Q: The target is a YchJ-like middle NTF2-like domain-containing protein from unclassified Porticoccaceae, possibly just one domain of it.

Target sequence: MVNSCICGNNIAFSSCCEPYLKGSAIPREPEQLMRSRYSAYALGGFGEYLLKTWFPPMAKNLRVSELSEKTQQWIKLDVLGSGHTDTEGWVEFKATYQTNSGKSVMHEKSVFTRIEQQWFYIGGEII

The starting design is an 83-residue minibinder: DESRRSVRRQIARIALSIAIELIEIAREELSDESREELLDAIDEHMDYYEELADRDDISEDDVRRAIEKLEEIYDLLEAAKDQ

Backbone model:
């Protein structure tokens, strides 16, 4: 059935982002991490997941309560490309959200680093 | 590949930006003794971050080292704030 993950993959949420959000699996690639972080923002209530997957020096002033808030009504995610080595990676995407005057698109190229077998989000360049 | 070079340059620029922010935090939030110690540690690495951010040909090892050094400095800052 049509039971696509909130992140836009054509597989069920329970087989896509949910294991990462619940902590029963760890993202193996930057794209998996980025999609799970999108799902965390879209669902709300996952500030702890967002903080623990952020490169700590970059996230030093962020708080779980603020990260848990649904600040945007995210409609869809379109991953345009991604790549990685053993230690560095990137994801380029467009995320569409609802505003009072219609839909808007955030277009970002995000970069990632792998530390002790775990991927972390560093930051992004808005295009 | 241009994509890999672009990613490494982006990471290098972010690393320099973080190092500068850590200097500002040290100046504003630490005691004089803790601040001096942290700033000395950052100074040892600032030439590296500045050179890396200007370089066109950044290796994967360069990026890894820059990230590791930032983690070390961040850990020192957190330890100093607990004193």
């Amino acid at each position: 059935m049509v039971n696509s993950c909130i992140c836009g993959n054509n597989i069920a949420f329970s087989s896509c982002c949910e294991p990462y959000l619940k902590g029963s699996a760890i993202p193996r690639e930057p794209e998996q991490l980025m999609r799970s972080r999108y799902s965390a923002y879209a669902l709300g209530g996952f500030g702890e997941y967002l903080l623990k997957t952020w490169f700590p020096p970059m996230a030093k002033n962020l708080r779980v309560s603020e990260l848990s808030e649904k600040t945007q009504q995210w409609i869809k995610l379109d991953v345009l490309g991604s790549g990685h080595t053993d230690t560095e990676g990137w994801v380029e995407f467009k995320a569409t959200y609802q505003t009072n005057s219609g839909k808007s698109v955030m277009h970002e190229k995000s970069v990632f680093t792998r530390i002790e077998q775990q991927w972390f989000y560093i930051g992004g360049e808005i295009i | 590949d241009e994509s890999r070079r672009s990613v490494r340059r982006q990471i290098a620029r972010i690393a320099l930006s973080i190092a500068i922010e850590l200097i500002e935090i040290a100046r504003e939030e630490l005691s004089d003794e803790s601040r001096e110690e942290l700033l000395d540690a950052i100074d040892e690495h600032m030439d590296y971050y500045e050179e890396l951010a200007d370089r066109d040909d950044i290796s994967e090892d360069d990026v890894r080292r820059a990230i590791e050094k930032l983690e070390e400095i961040y850990d020192l800052l957190e330890a100093a704030k607990d004193q």

How does it sit?

A: Its first helix runs from the target's Glu88, Trp90 and Lys109, across Val111 and Ile122, to Phe55, Pro57, Met58 and Lys60. Its third helix meets the target's Thr85 and Thr87, Ile115, and the stretch from Phe55 to Lys60. All structures and binding effects here are model predictions, and experiments might show otherwise.

Q: Each round alters the template, meaning the best binder so far. What's the verdict on Arg8→Ala with Leu22→Arg?

A: Very unfavorable: predicted binding is far weaker. No reliable pose emerges, so explanations are inferences. Alanine cannot keep Arg8's salt bridge to target Glu88, and arginine brings a positive charge where Leu22 rests against the target's positive Lys60.

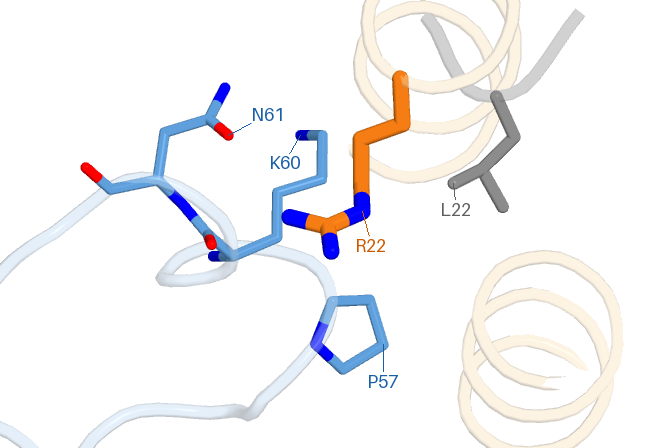
Leu22→Arg laid onto the earlier pose near target Pro57, Lys60 and Asn61, with the old side chain gray, the new one orange and target residues blue. These views use one predicted model apiece and draw its polar contacts as dashes; the description keeps to bonds found in a majority of the models.

Q: Would Ile11→Val with Glu71→Asp bind less well than the template?

A: No, about as well in the prediction, and the template stays. The pose shifts, though. The smaller Val11 keeps target Val111 but exchanges Ile122 for Glu88, Gly89 and Trp90, while Asp71 meets Pro57 instead of Phe55 and Ile115.

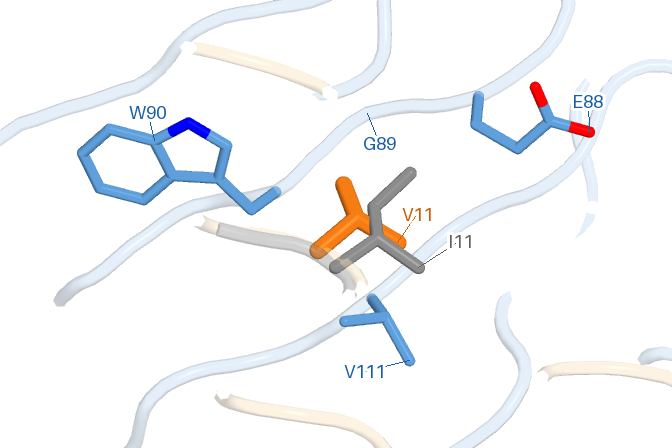
Ile11→Val near target Glu88, Gly89, Trp90 and Val111, with the old binder laid onto the new pose.

Q: Is a variant with Gln10→Tyr, Ile18→Met and Ile67→Leu worth synthesizing for tighter binding?

A: No, it is expected to bind worse. Tyr10 hydrogen-bonds to the target backbone at Gly124 and Glu125 instead of Lys109. Met18 loses target Phe55, while Leu67 keeps it and adds Thr113 and Ile122. These mixed changes don't explain the decline.

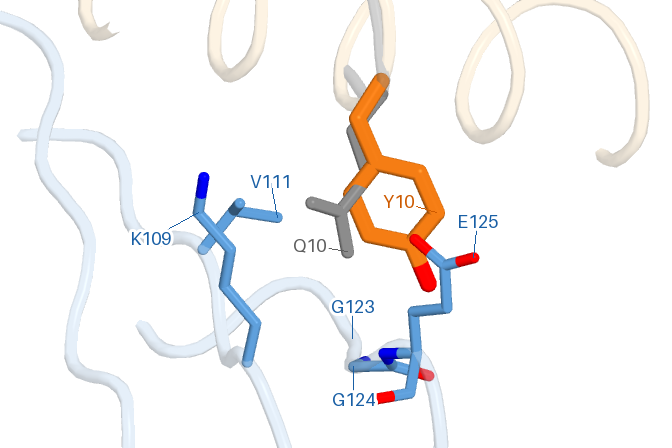
Gln10→Tyr near target Lys109, Val111, Gly123, Gly124 and Glu125.

Q: What happens on introducing Arg4→Ile and Glu60→Gln?

A: Predicted binding increases greatly, and this becomes the template. Arg4 only grazes target Thr85 and Glu88, whereas Ile4 settles against His84 and Thr85. The binder's residue 60 now hydrogen-bonds to target Asp86 and Thr87 rather than Thr85 and Thr87, and binder Ser3 gains contact with target Trp90. A neutral amide plausibly suits this acidic loop better than glutamate, though Ile4's snugger fit could matter as much.

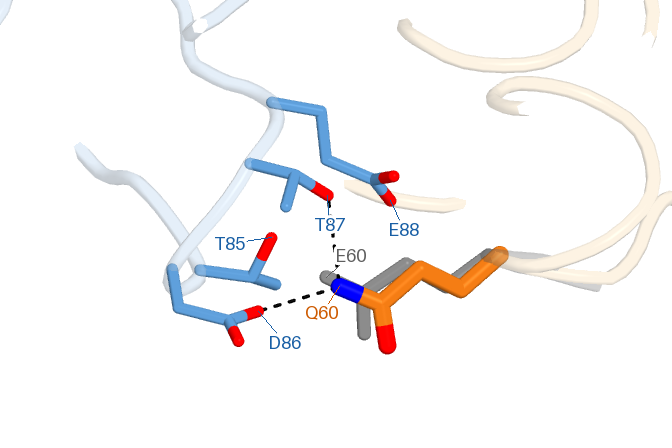
Glu60→Gln near target Thr85, Asp86, Thr87 and Glu88.

Q: What do Val7→Thr and Ile14→Leu do to affinity?

A: They raise predicted affinity, and both carry forward. Threonine is shaped like valine but has a hydroxyl, so Thr7 retains target Trp90 and Val111 and adds a hydrogen bond to Lys109, while losing Gly89. Leu14 extends its contact from target Ile122 to Gly123. Either could supply the gain.

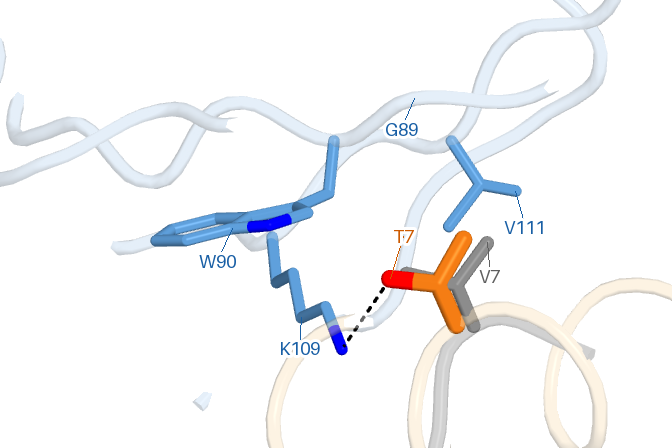
Val7→Thr near target Gly89, Trp90, Lys109 and Val111.

Q: Claim: Ser3→Glu, Ser6→Val and Gln60→Arg make a better binder. Agree or disagree?

A: Disagree; it is modelled to bind worse. Glu3 stays on target Trp90 and gains a salt bridge to Lys109. But Val6 has no hydroxyl to keep serine's hydrogen bond to that lysine, and Arg60 merely brushes the target loop where glutamine bonds to Asp86 and Thr87. Those losses probably outweigh the new pairing.

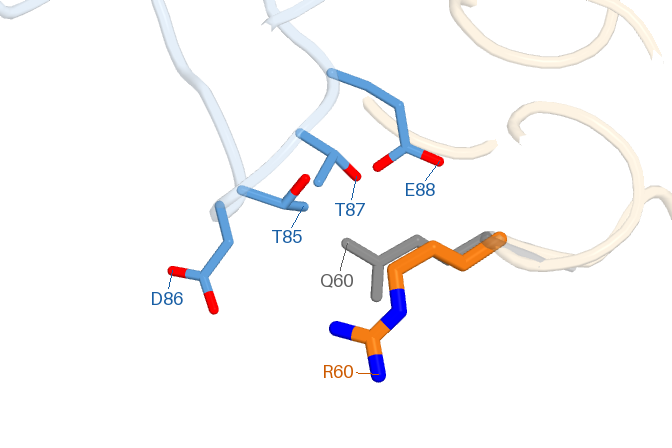
Gln60→Arg near target Thr85, Asp86, Thr87 and Glu88.

Q: What's the verdict on Gln10→Glu with Leu22→Ala?

A: Unfavorable: weaker predicted binding. Glu10 loses the hydrogen bond to target Lys109's backbone and sits near the like charge of Glu125. The short Ala22 no longer reaches target Lys60, and binder Thr7 loses its bond to Lys109. Repulsion and lost contact may both contribute.

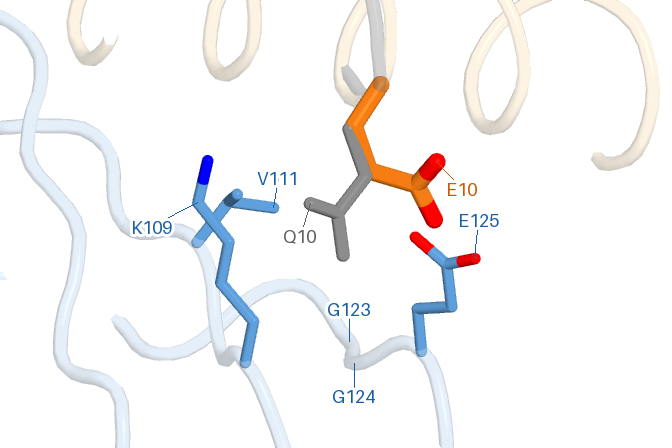
Gln10→Glu near target Lys109, Val111, Gly123, Gly124 and Glu125.

Q: Would Ala15→Leu with Ile18→Asn bind less well?

A: No, it is predicted to bind about as well, so neither is kept. Leu15 reaches from a position without steady contact to skim target Phe55. Asn18 gives up Phe55 but keeps Met58 and hydrogen-bonds to Pro57's backbone, which may compensate. Binder Leu70 shifts from target Phe55 to Pro57.

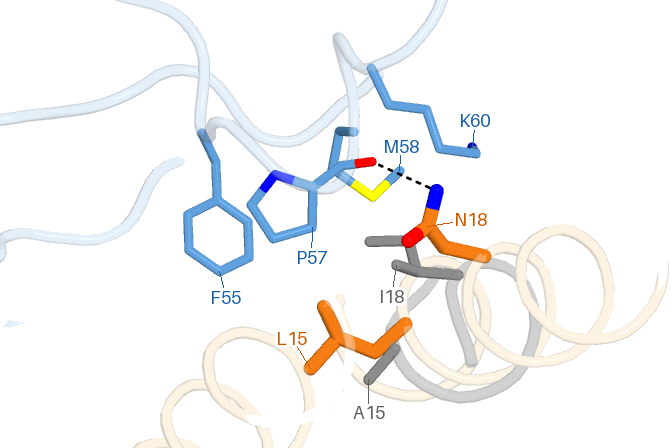
Ile18→Asn and Ala15→Leu near target Phe55, Pro57, Met58 and Lys60.

Q: Is Ser3→Leu with Ile11→Phe and Ile18→Leu worth making?

A: No, predicted binding is far worse. Leu3 still meets target Trp90, but Phe11 loses Val111 and Leu18 loses Phe55. Binder Ile4 also leaves target His84 and Thr85, and binder Glu21's salt bridge to target Lys60 breaks. Losses at both ends suggest that the helix sits differently, perhaps because of the bulky ring at 11.

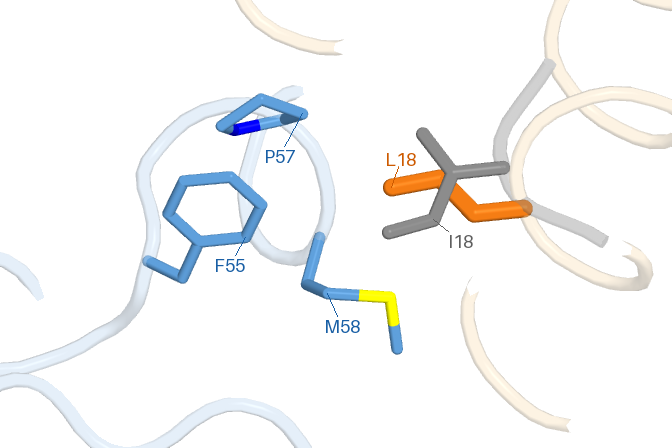
Ile18→Leu near target Phe55, Pro57 and Met58.

Q: Suppose Gln10→Met and Arg64→Gln go in. What happens?

A: Predicted binding stays put, as does the template. Met10 trades the hydrogen bond to target Lys109's backbone for contact with Gly124 and Glu125, keeping Val111, so that bond appears replaceable. Neither side chain at binder position 64 steadily engages the target.

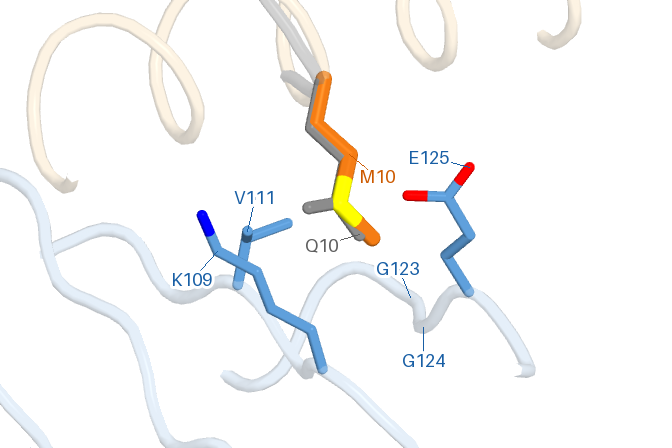
Gln10→Met near target Lys109, Val111, Gly123, Gly124 and Glu125.

Q: What do Thr7→Trp and Gln60→Asn do to affinity?

A: They sharply reduce predicted affinity. The model cannot place this binder with confidence. Tryptophan may be too large for threonine's spot among target Trp90, Lys109 and Val111, and the shorter asparagine may miss glutamine's hydrogen bonds to Asp86 and Thr87.

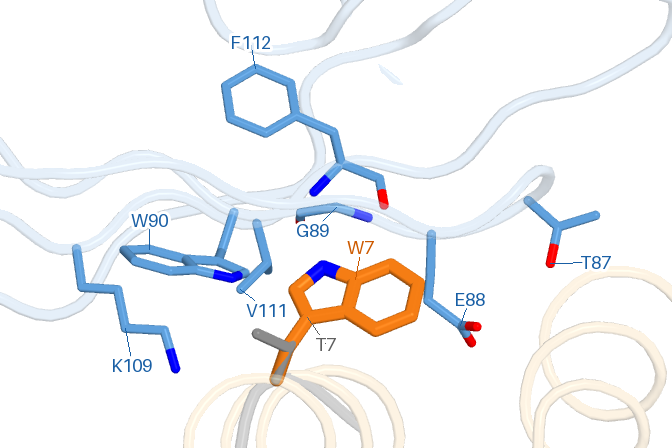
Thr7→Trp laid onto the earlier pose near target Thr87, Glu88, Gly89, Trp90, Lys109, Val111 and Phe112.

Q: Claim: Ser3→Thr with Leu70→Met beats the template. Agree or disagree?

A: Disagree; computed binding is worse. Thr3 touches target Trp90 as serine does, and Met70 adds Pro57 to leucine's Phe55 contact. Binder Ile18 loses Phe55, but the contacts offer no clear cause.

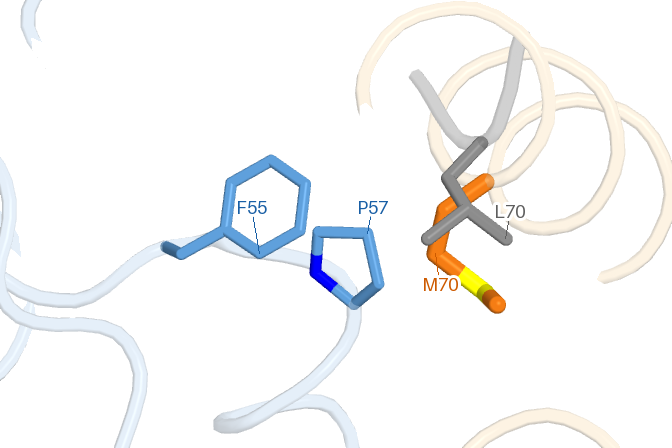
Leu70→Met near target Phe55 and Pro57.

Q: What's the verdict on Leu22→Phe with Tyr74→Phe?

A: Indifferent: no real change is predicted, and the template stands. Phe22 adds target Pro57 to its Lys60 contact. Phe74 keeps tyrosine's contacts with target Pro56, Pro57 and Lys60, suggesting that the ring does the work there and the hydroxyl matters little.

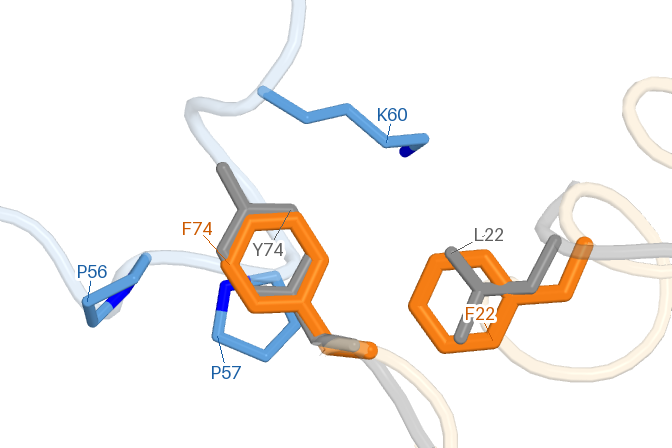
Tyr74→Phe and Leu22→Phe near target Pro56, Pro57 and Lys60.

Q: Would Ser3→Gly, Arg13→Ser and Leu14→Gly bind less well?

A: Yes, far less well in the prediction, with no dependable pose. They remove the side chains behind Ser3's contact with target Trp90, Arg13's salt bridge to Glu125, and Leu14's fit against Ile122 and Gly123. Glycines also tend to loosen a helix, which could compound the damage.

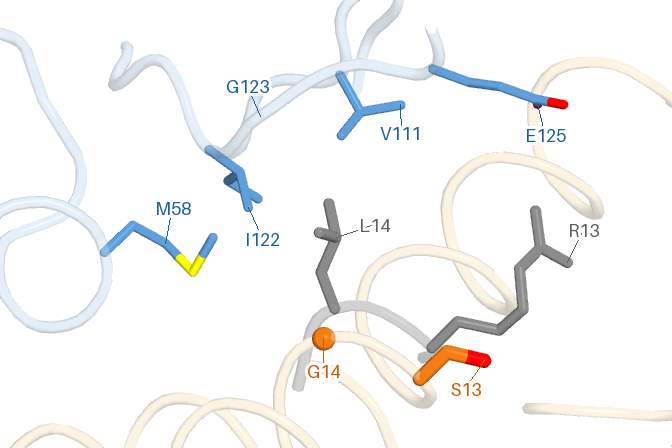
Leu14→Gly and Arg13→Ser near target Met58, Val111, Ile122, Gly123 and Glu125.

Q: Is Leu22→Phe with Leu70→Ser and Glu71→Met worth synthesizing?

A: Likely yes: it is expected to bind better and becomes the template. Phe22 again spans target Pro57 and Lys60. Ser70 adds Pro57 to Phe55, and Met71 covers Phe55, Pro56 and Pro57, where glutamate meets only Phe55. Methionine plausibly suits this nonpolar patch better than a charge does. Phe22 brings no gain alongside Phe74, which points toward positions 70 and 71 without isolating either.

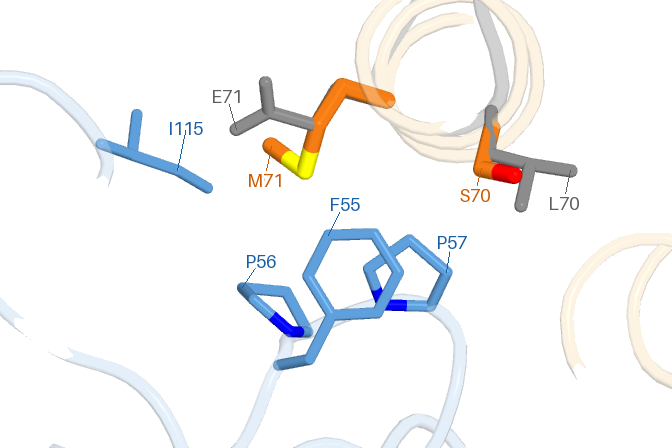
Glu71→Met and Leu70→Ser near target Phe55, Pro56, Pro57 and Ile115.

Q: What happens with Gln10→Met and Ile25→Asp?

A: Predicted binding holds level, so neither carries forward. Met10 again forgoes the backbone hydrogen bond, lying against target Lys109, Val111, Gly124 and Glu125. Asp25 replaces a nonpolar contact with target Lys60 by a salt bridge, while binder Glu21 stops nestling against that lysine. The exchanges seem to balance.

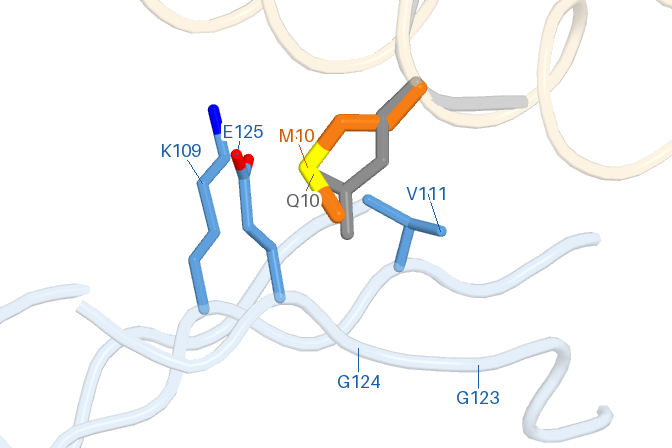
Gln10→Met near target Lys109, Val111, Gly123, Gly124 and Glu125.

Q: What do Phe22→Met and Ile25→Val do to affinity?

A: They leave predicted affinity alone, and the template remains. Both still rest on target Lys60, although Met22 loses Pro57 and binder Glu21 lies less closely against the lysine. Different nonpolar side chains apparently serve along its hydrocarbon stem.

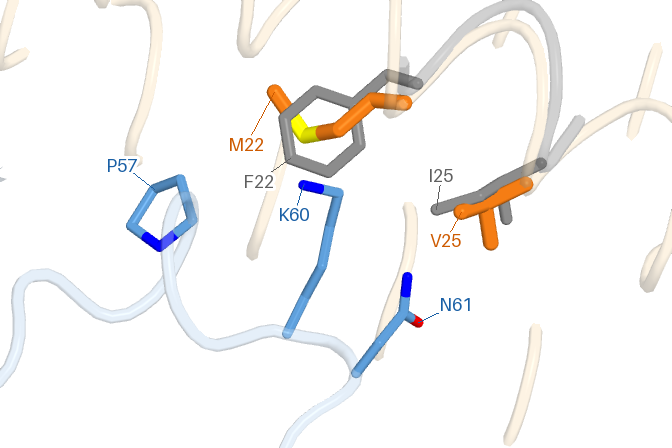
Phe22→Met and Ile25→Val near target Pro57, Lys60 and Asn61.

Q: Claim: Ser6→Lys with Ile18→Val improves binding. Agree or disagree?

A: Disagree; it is computed to be about equal and isn't kept. Lys6 only grazes target Lys109, losing serine's hydrogen bond, and Val18 keeps Pro57 and Met58 but not Phe55. Neither lost contact seems essential, so the earlier decline with Val6 may owe more to its accompanying substitutions.

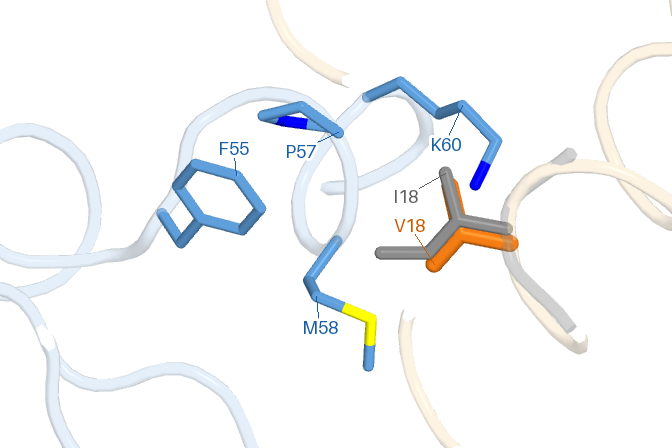
Ile18→Val near target Phe55, Pro57, Met58 and Lys60.

Q: What's the verdict on Arg8→His with Tyr74→Leu?

A: Very unfavorable: predicted binding is much weaker, and the pose is uncertain. Histidine, shorter and mostly neutral, is a poor stand-in for arginine's salt bridge to target Glu88. Leucine lacks the ring that lies against target Pro56, Pro57 and Lys60. Either loss could be responsible.

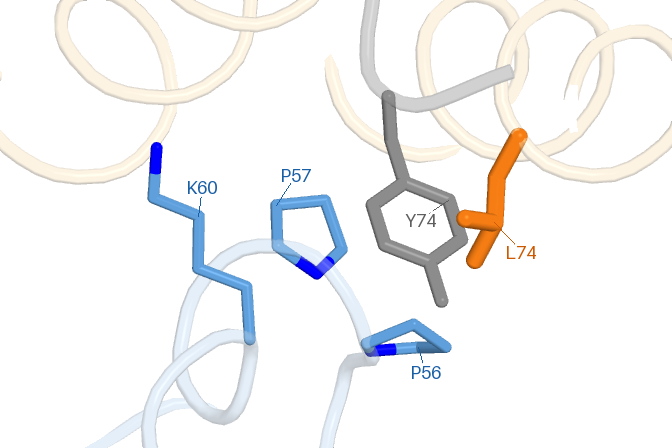
Tyr74→Leu near target Pro56, Pro57 and Lys60.

Q: Which design comes out best overall?

A: The one carrying Arg4→Ile, Val7→Thr, Ile14→Leu, Leu22→Phe, Glu60→Gln, Leu70→Ser and Glu71→Met. It is predicted to bind far better than the starting design, with a confidently modelled interface.

Its sequence is: DESIRSTRRQIARLALSIAIEFIEIAREELSDESREELLDAIDEHMDYYEELADRDDISQDDVRRAIEKSMEIYDLLEAAKDQ

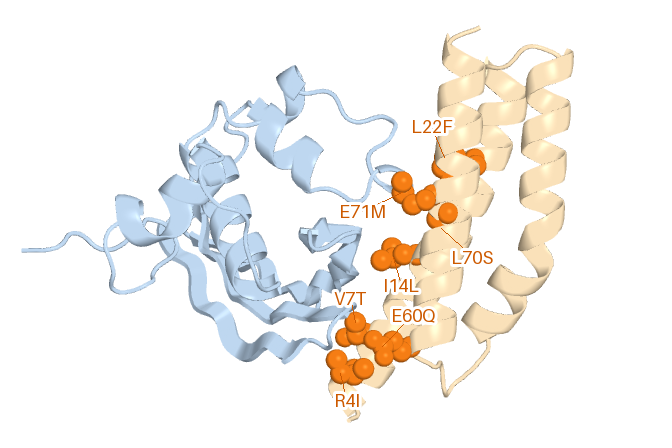
The whole final complex, with the target pale blue, the binder pale orange and side chains that differ from the start as orange spheres.

Q: What does this target want from a binder?

A: On the binder's first helix, the predictions favor Ile4 against target His84 and Thr85, a compact Thr7 bonding to Lys109, Arg8 paired with Glu88, and medium-sized aliphatic residues at 11 and 14 over Val111 and Ile122. Farther along, they favor a sizeable nonpolar residue at 22 beside target Lys60, with binder Glu21 pairing with its charge. On the third helix, they favor neutral Gln60 at target Asp86 and Thr87, Ser70 with Met71 on the Phe55–Pro57 patch, and an aromatic ring at 74. Binder positions 6, 10, 18 and 25 each accept some alternatives.

Since every round combines substitutions, the cautions are inferences too. The predictions argue against replacing Arg8, bulky rings at 7 or 11, glycines in the first helix, arginine or asparagine at binder position 60, an acid at 10 near target Glu125, and a positive charge at 22 near target Lys60.